The target is a PIN domain-containing protein from Halobacteria. Its site is mostly helical, with a few loop residues, and mixes greasy side chains with polar and acidic ones.

Target sequence: MVILDTQYLGALADQDEQARAKAGELRDSSAPLRVPTAVVWEAYTGVGNVASAEDADALRGLYERLVAARSPLDMTPEVARRAGELNGAHMRSDTRATLDGADSVVAAHGLLLNEAVLSNDSDFQDVDGLAVVTY

Starting nanobody: EVQLQASGGGLVQPGGSLRLSCAASGITVSFIMLSWYRQAPGKQREVVATIIGEGITTYQDSVEGRFTISRDMAKNTVYLQMNSLKPEDTAVYFCNAQRTLGNYEDYWGQGTQVTVSS

Predicted complex (target, then binder):
Amino acid sequence: MVILDTQYLGALADQDEQARAKAGELRDSSAPLRVPTAVVWEAYTGVGNVASAEDADALRGLYERLVAARSPLDMTPEVARRAGELNGAHMRSDTRATLDGADSVVAAHGLLLNEAVLSNDSDFQDVDGLAVVTY
Amino acid sequence: EVQLQASGGGLVQPGGSLRLSCAASGITVSFIMLSWYRQAPGKQREVVATIIGEGITTYQDSVEGRFTISRDMAKNTVYLQMNSLKPEDTAVYFCNAQRTLGNYEDYWGQGTQVTVSS
């Protein structure tokens, strides 16, 4: 099981060749992607930010297709507590990247489930105990 | 620093064609919705055409079938091919780039004048 972050979702939306190849590789090995609902929240923040109703509908359809193919990970109270503590610790750190947006929630899912996060965002590599897969 | 540079405007007769170009620098194309807008004198700026991610395109009803938006990923450039031009297409045309995932980012280029005169 591999956890999708926002960076990877965006790369899939752009049809990035390496992101698509990685998705195919994971599908062939029966290692499905999981989608945190915090990532869905970020994606749909983007939909809400679009002034044209037609453009918003097109973007919504794109994200629906990408998300529907994957299993969701809900932000439970346990995940929220762990994400909040992780976020706060990184905010205080001089040596670790800040975990902006949905990043602390994504990292918390990975730590609690002992599952890797798929992302080229180097910020996840600063999270102690988190497995990170790049593409 | 993000910069968008629009070009290709000019004066044409009705029924003529123009191709607008917008070169982007300092921006990655990931997560970006690229649009052409236009603003006629005394009117509000309005979206004309948009290209999203894998080449999903949308068009204002009045230009659909006449205008085509496209992008060249290698050149970081978006184009607007305008055919069968009409006097009502006269406007300043602007390119726009928006981040559609993650933090909101919204960038505008300088406009290029398109004039369609009888």

Every structure and outcome here is a computed prediction, with nothing measured. Numbering runs sequentially along each chain, without an antibody scheme. Each variant mutates the best binder so far, the incumbent.

With leucine in place of Ile56, isoleucine in place of Leu101 and glutamine in place of Tyr104, is less affinity predicted? Yes, far less. The originals rest on the target's Leu62, a patch including Thr6 and Tyr63, and Asn49, respectively. The variant finds no reliable pose, so the culprit is unclear.

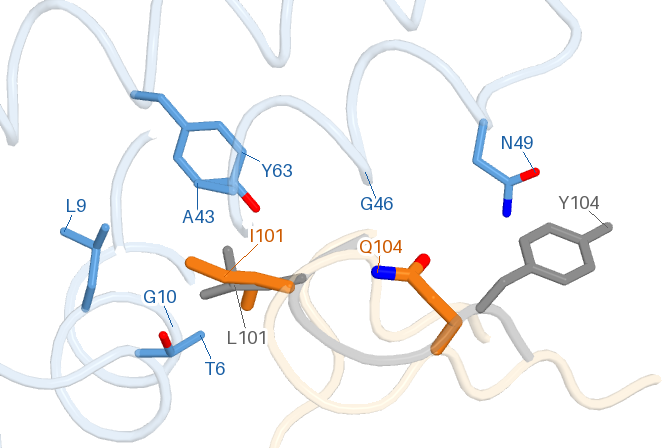
Isoleucine at 101 and glutamine at 104 near target Thr6, Asn49 and Tyr63, with old side chains gray, new ones orange and target residues blue. The close-ups each come from a single predicted structure, whose polar contacts are dashed; the description keeps to bonds found in a majority of the models.

What is the impact of tyrosine in place of Ser35 and arginine in place of Tyr104? Strongly negative, most likely. Ser35 only grazes target Asp55, while Tyr104 lies against Asn49. Crowding or loss of that ring could matter, but no convincing complex emerges.

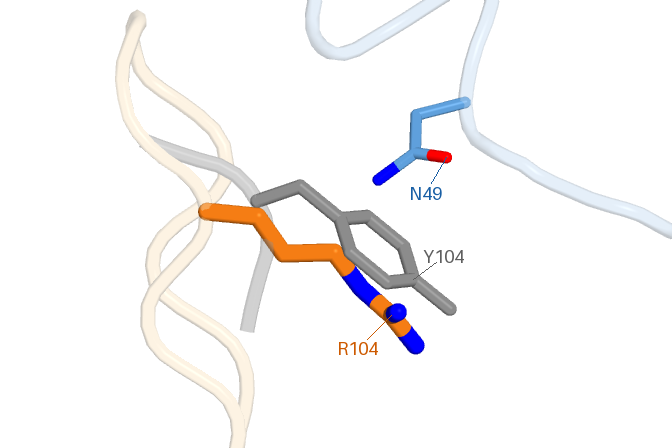
Arginine at 104 with target Asn49.

How does a variant fare with leucine in place of Phe31, arginine in place of Ser35, serine in place of Leu101 and asparagine in place of Tyr104? It probably falls far short of the incumbent. Large side chains shrink in the binding loops CDR1 and CDR3, plausibly costing packing, though the pose is too uncertain to tell.

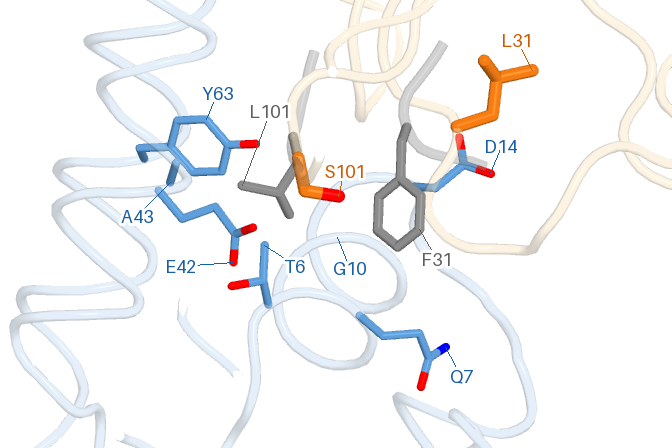
Serine at 101 and leucine at 31 near target Thr6, Asp14 and Tyr63.

Should valine in place of Thr100 keep, gain or lose binding? It is likely to gain, and becomes the incumbent. This CDR3 position still packs on target Leu59 and adds a backbone hydrogen bond to Tyr63, which binder Leu101 stops touching. Trading a hydroxyl for a methyl presumably suits the greasy leucine.

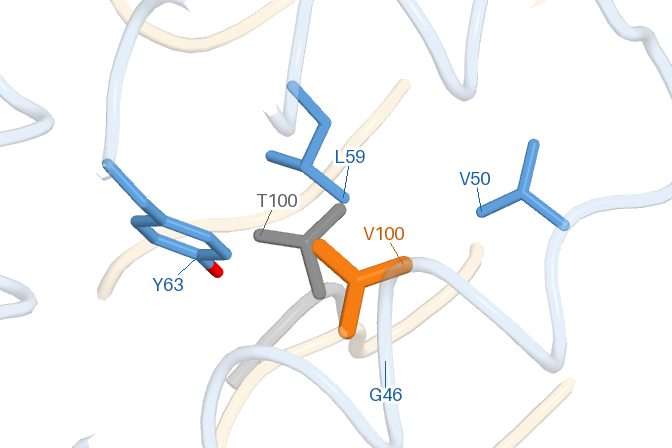
Valine at 100 near target Leu59 and Tyr63.

Does tyrosine in place of Phe31 leave less predicted affinity? Yes, much less. Phenylalanine nestles among the target's Gly10, Ala13, Asp14, Leu59, Leu62 and Tyr63. Tyrosine holds only Asp14, and binder Leu101 slips off target Leu9. The added hydroxyl seems unwelcome in this largely hydrophobic spot.

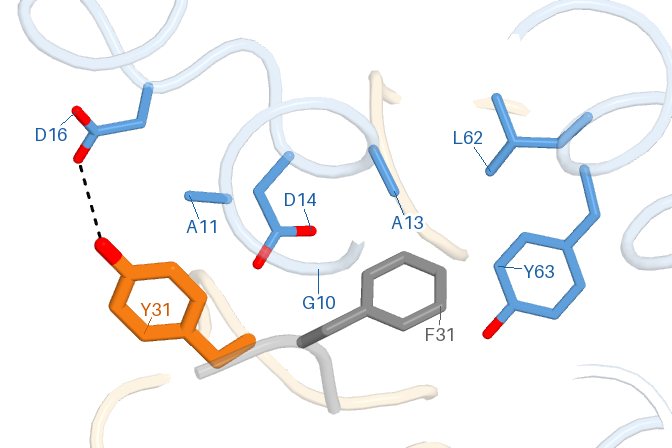
Tyrosine at 31 near target Gly10, Asp14, Leu62 and Tyr63.

What about leucine in place of Met33 and aspartate in place of Gly55? The effect is most likely positive, and both stay. Methionine packs on target Val50 and Asp55, whereas leucine just brushes Val50. The new CDR2 aspartate grazes target Gln15, where glycine had no steady partner. These light contacts don't explain the gain.

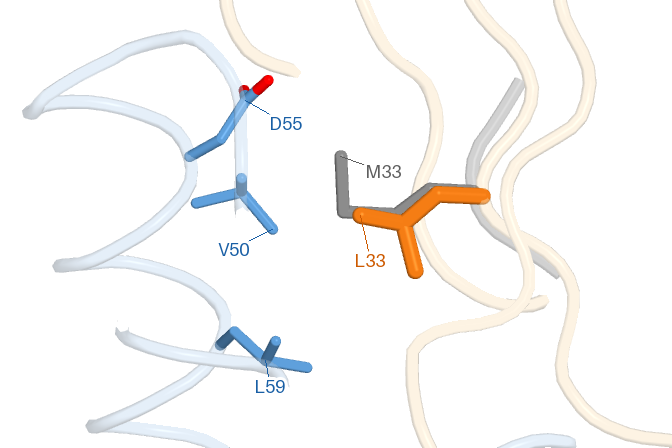
Leucine at 33 near target Val50, Asp55 and Leu59.

How do proline in place of Ile52 and serine in place of Thr58 compare with the incumbent? They probably do far worse. Ile52 skims the target helix around Ala58, while Thr58 packs on target Glu54 and hydrogen-bonds to target Asp55. Proline may distort CDR2, but there is no trustworthy pose to check.

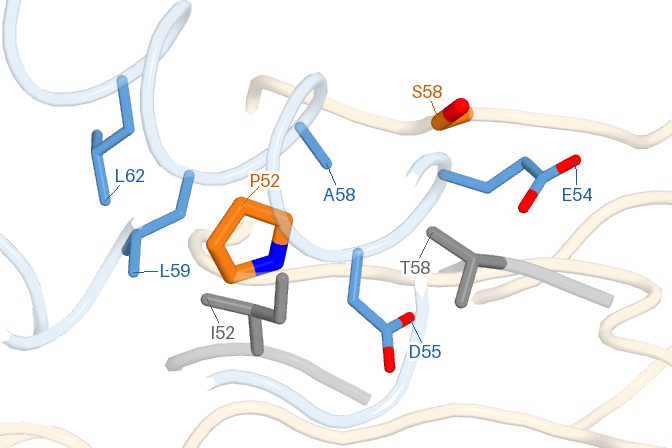
Proline at 52 and serine at 58 near target Glu54, Asp55 and Ala58.

Will alanine in place of the binder's Glu54 keep, gain or lose binding? It is likely to lose. Alanine packs on target Gln15, which glutamate only grazes, and binder Leu33 and Ile52 gain packing. However, binder Phe31 loses its hold on target Ala13 and Leu59 and its packing on Asp14, which may outweigh that.

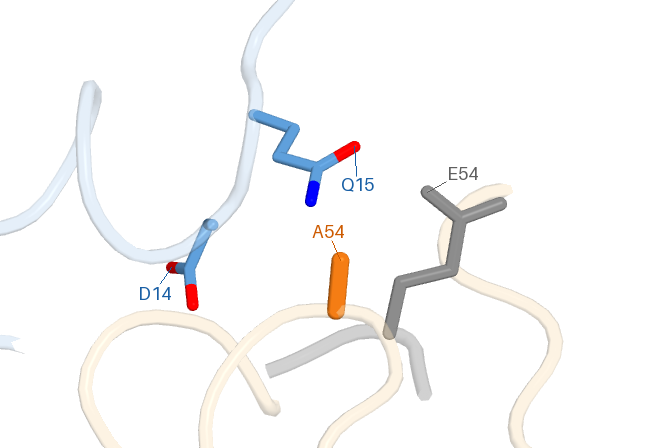
Alanine at 54 near target Asp14 and Gln15.

Is less affinity expected with leucine in place of Val29, alanine in place of Glu54, histidine in place of Gln98 and tyrosine in place of Val100? No, the prediction is for more, and this variant takes over. Histidine keeps glutamine's hydrogen bond to the backbone of target Asn49, adding packing and a side-chain bond. Tyrosine stays on target Leu59, leaves Gly46 and bonds to Gly10's backbone. Ala54 bonds through its backbone to target Gln15, while Leu29 brushes Asp14. Since alanine alone fared worse, its companions probably compensate.

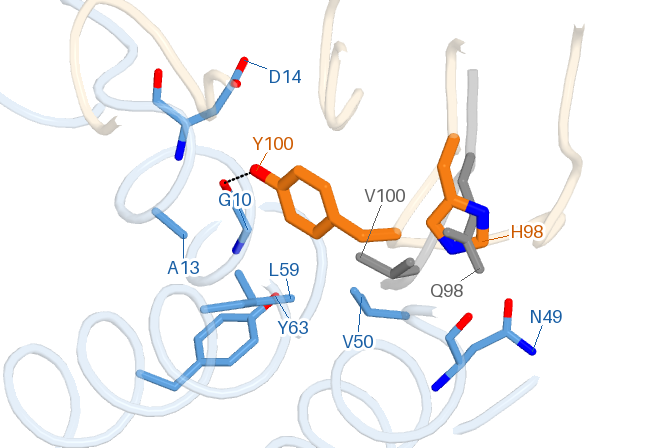
Tyrosine at 100 and histidine at 98 near target Gly10, Asn49 and Leu59.

What does aspartate in place of Tyr104 do to binding? Most likely great harm. The ring lies across target Thr45, Gly46 and Asn49, while aspartate offers only a hydrogen bond to Asn49. Binder His98 loses a bond to that same residue, and new contacts from binder Tyr100 don't make up the difference. Broad packing seems to matter here.

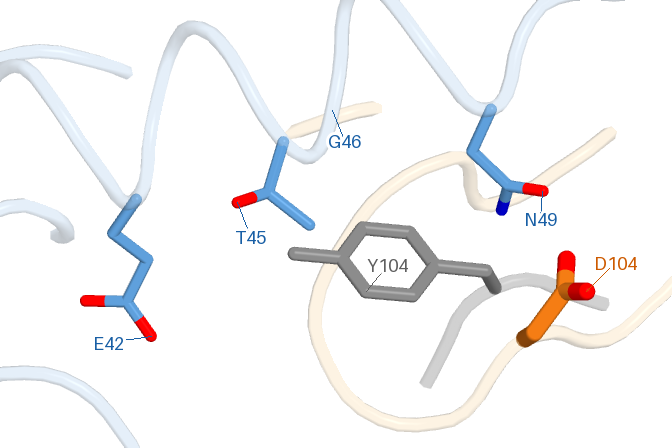
Aspartate at 104 near target Glu42, Thr45, Gly46 and Asn49.

How does the binder perform with glycine in place of Ser30, tyrosine in place of Leu33, and lysines in place of Gly53 and Thr58? Probably far below the incumbent. The changes remove Thr58's bond to target Asp55 and add bulk beside target Val50 and Gln15. Crowding is plausible, but the model settles on no clear pose.

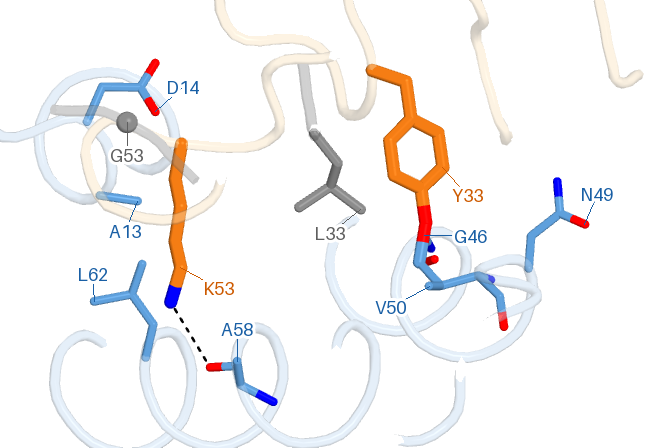
Lysine at 53 and tyrosine at 33 near target Asp14, Val50 and Leu62.

Is binding kept, gained or lost with arginine in place of Phe31, threonine in place of His98 and serine in place of Leu101? Much is likely lost. Arginine retains only target Gly10, dropping Ala11 and Asp14. Threonine lets go of target Asn49, and serine gives up Thr6 to graze Glu42. Any of these losses could contribute.

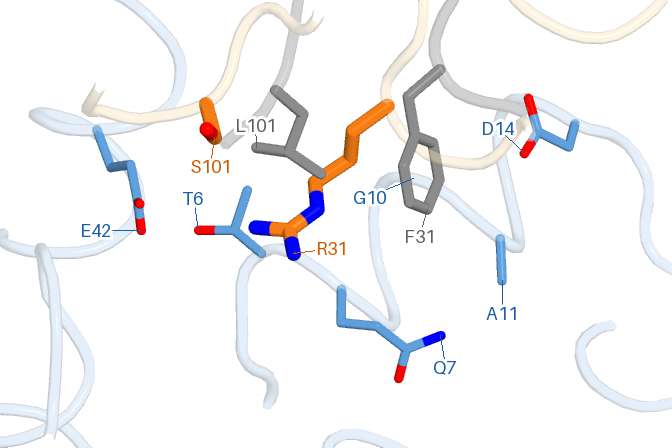
Arginine at 31 and serine at 101 near target Thr6, Gly10 and Asp14.

Do glycine in place of Ser30 and phenylalanine in place of His98 leave less predicted affinity? Yes, far less. Position 30 touches the target only lightly either way. Phenylalanine lacks histidine's ring nitrogens and forfeits its hydrogen bonds to target Asn49, the likelier cause, though glycine may also loosen CDR1.

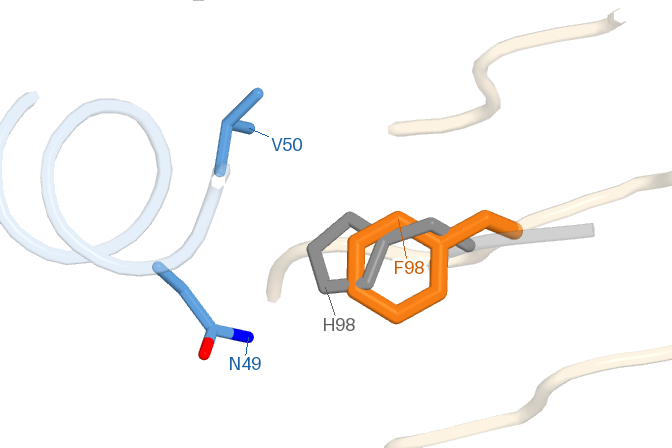
Phenylalanine at 98 near target Asn49 and Val50.

What comes of aspartate in place of Ser35, isoleucine in place of Thr50, valine in place of Ile56 and tryptophan in place of Tyr100? A large setback, most likely. Valine preserves isoleucine's contacts, and tryptophan trades a hydrogen bond for wider packing. But target Asp55 now faces a like charge and loses its bonds from binder positions 50 and 58, which probably costs more.

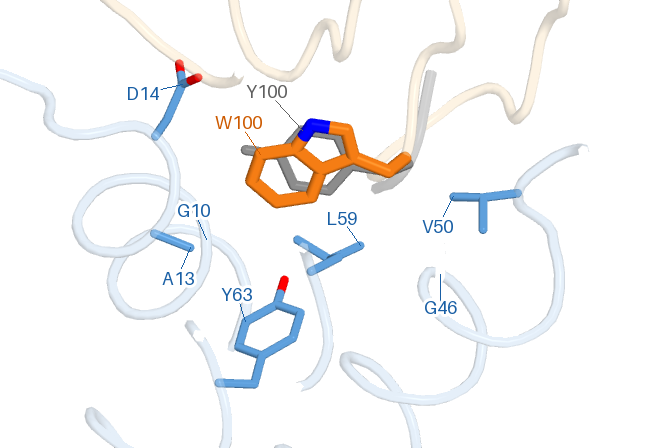
Tryptophan at 100 near target Gly10, Leu59 and Tyr63.

How do valine in place of Tyr100, phenylalanine in place of Leu101 and glutamate in place of Asp106 measure up? They probably outperform the incumbent, and are kept. Phenylalanine extends leucine's packing on target Thr6 to Gln7 and Glu42. Valine gives up the bond to target Gly10 but stays on Leu59, and binder Phe31 regains target Ala13 and Leu62, perhaps because it has more room. Position 106 has no steady partner before or after, and no mutation can claim sole credit.

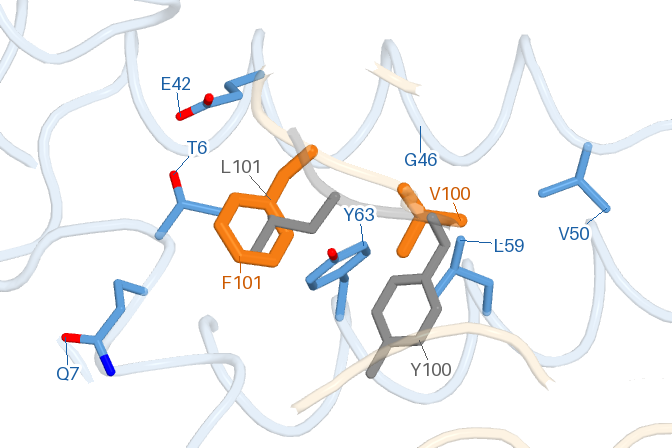
Valine at 100 and phenylalanine at 101 near target Thr6, Gln7, Glu42 and Leu59.

That variant is the overall best, with a confidently modeled interface and predicted binding far better than the start.

Final sequence: EVQLQASGGGLVQPGGSLRLSCAASGITLSFILLSWYRQAPGKQREVVATIIGADITTYQDSVEGRFTISRDMAKNTVYLQMNSLKPEDTAVYFCNAHRVFGNYEEYWGQGTQVTVSS

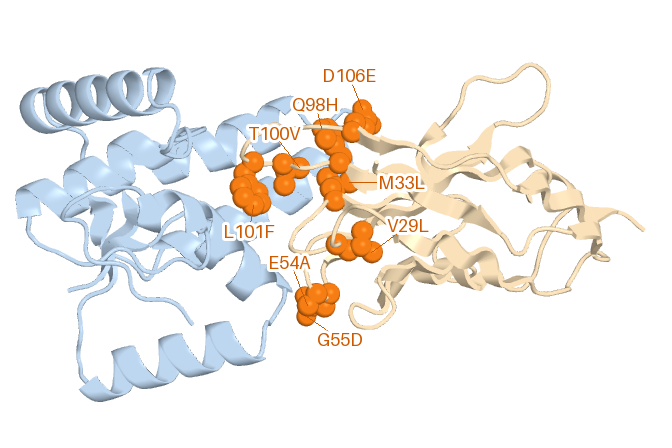
The final complex, with the target pale blue, the binder pale orange and side chains that differ from the start as orange spheres.

For this target, the predictions favor hydrophobic packing edged with hydrogen bonds. On the binder, that means phenylalanine at 31 against target Ala13, Leu62 and Tyr63, valine at 100 on Leu59, and isoleucines at 52 and 56 along the same helix. Position 101 appears to suit a large greasy side chain by target Thr6, and 104 a tyrosine across Thr45 and Gly46. The favored polar partners are histidine at 98 for target Asn49 and threonines at 50 and 58 for target Asp55.

The clearest things to avoid are tyrosine at 31 and aspartate at 104. Combined mutations also suggest caution about shrinking 101, removing the hydrogen bonds at 98, or putting negative charge beside the target's Asp55.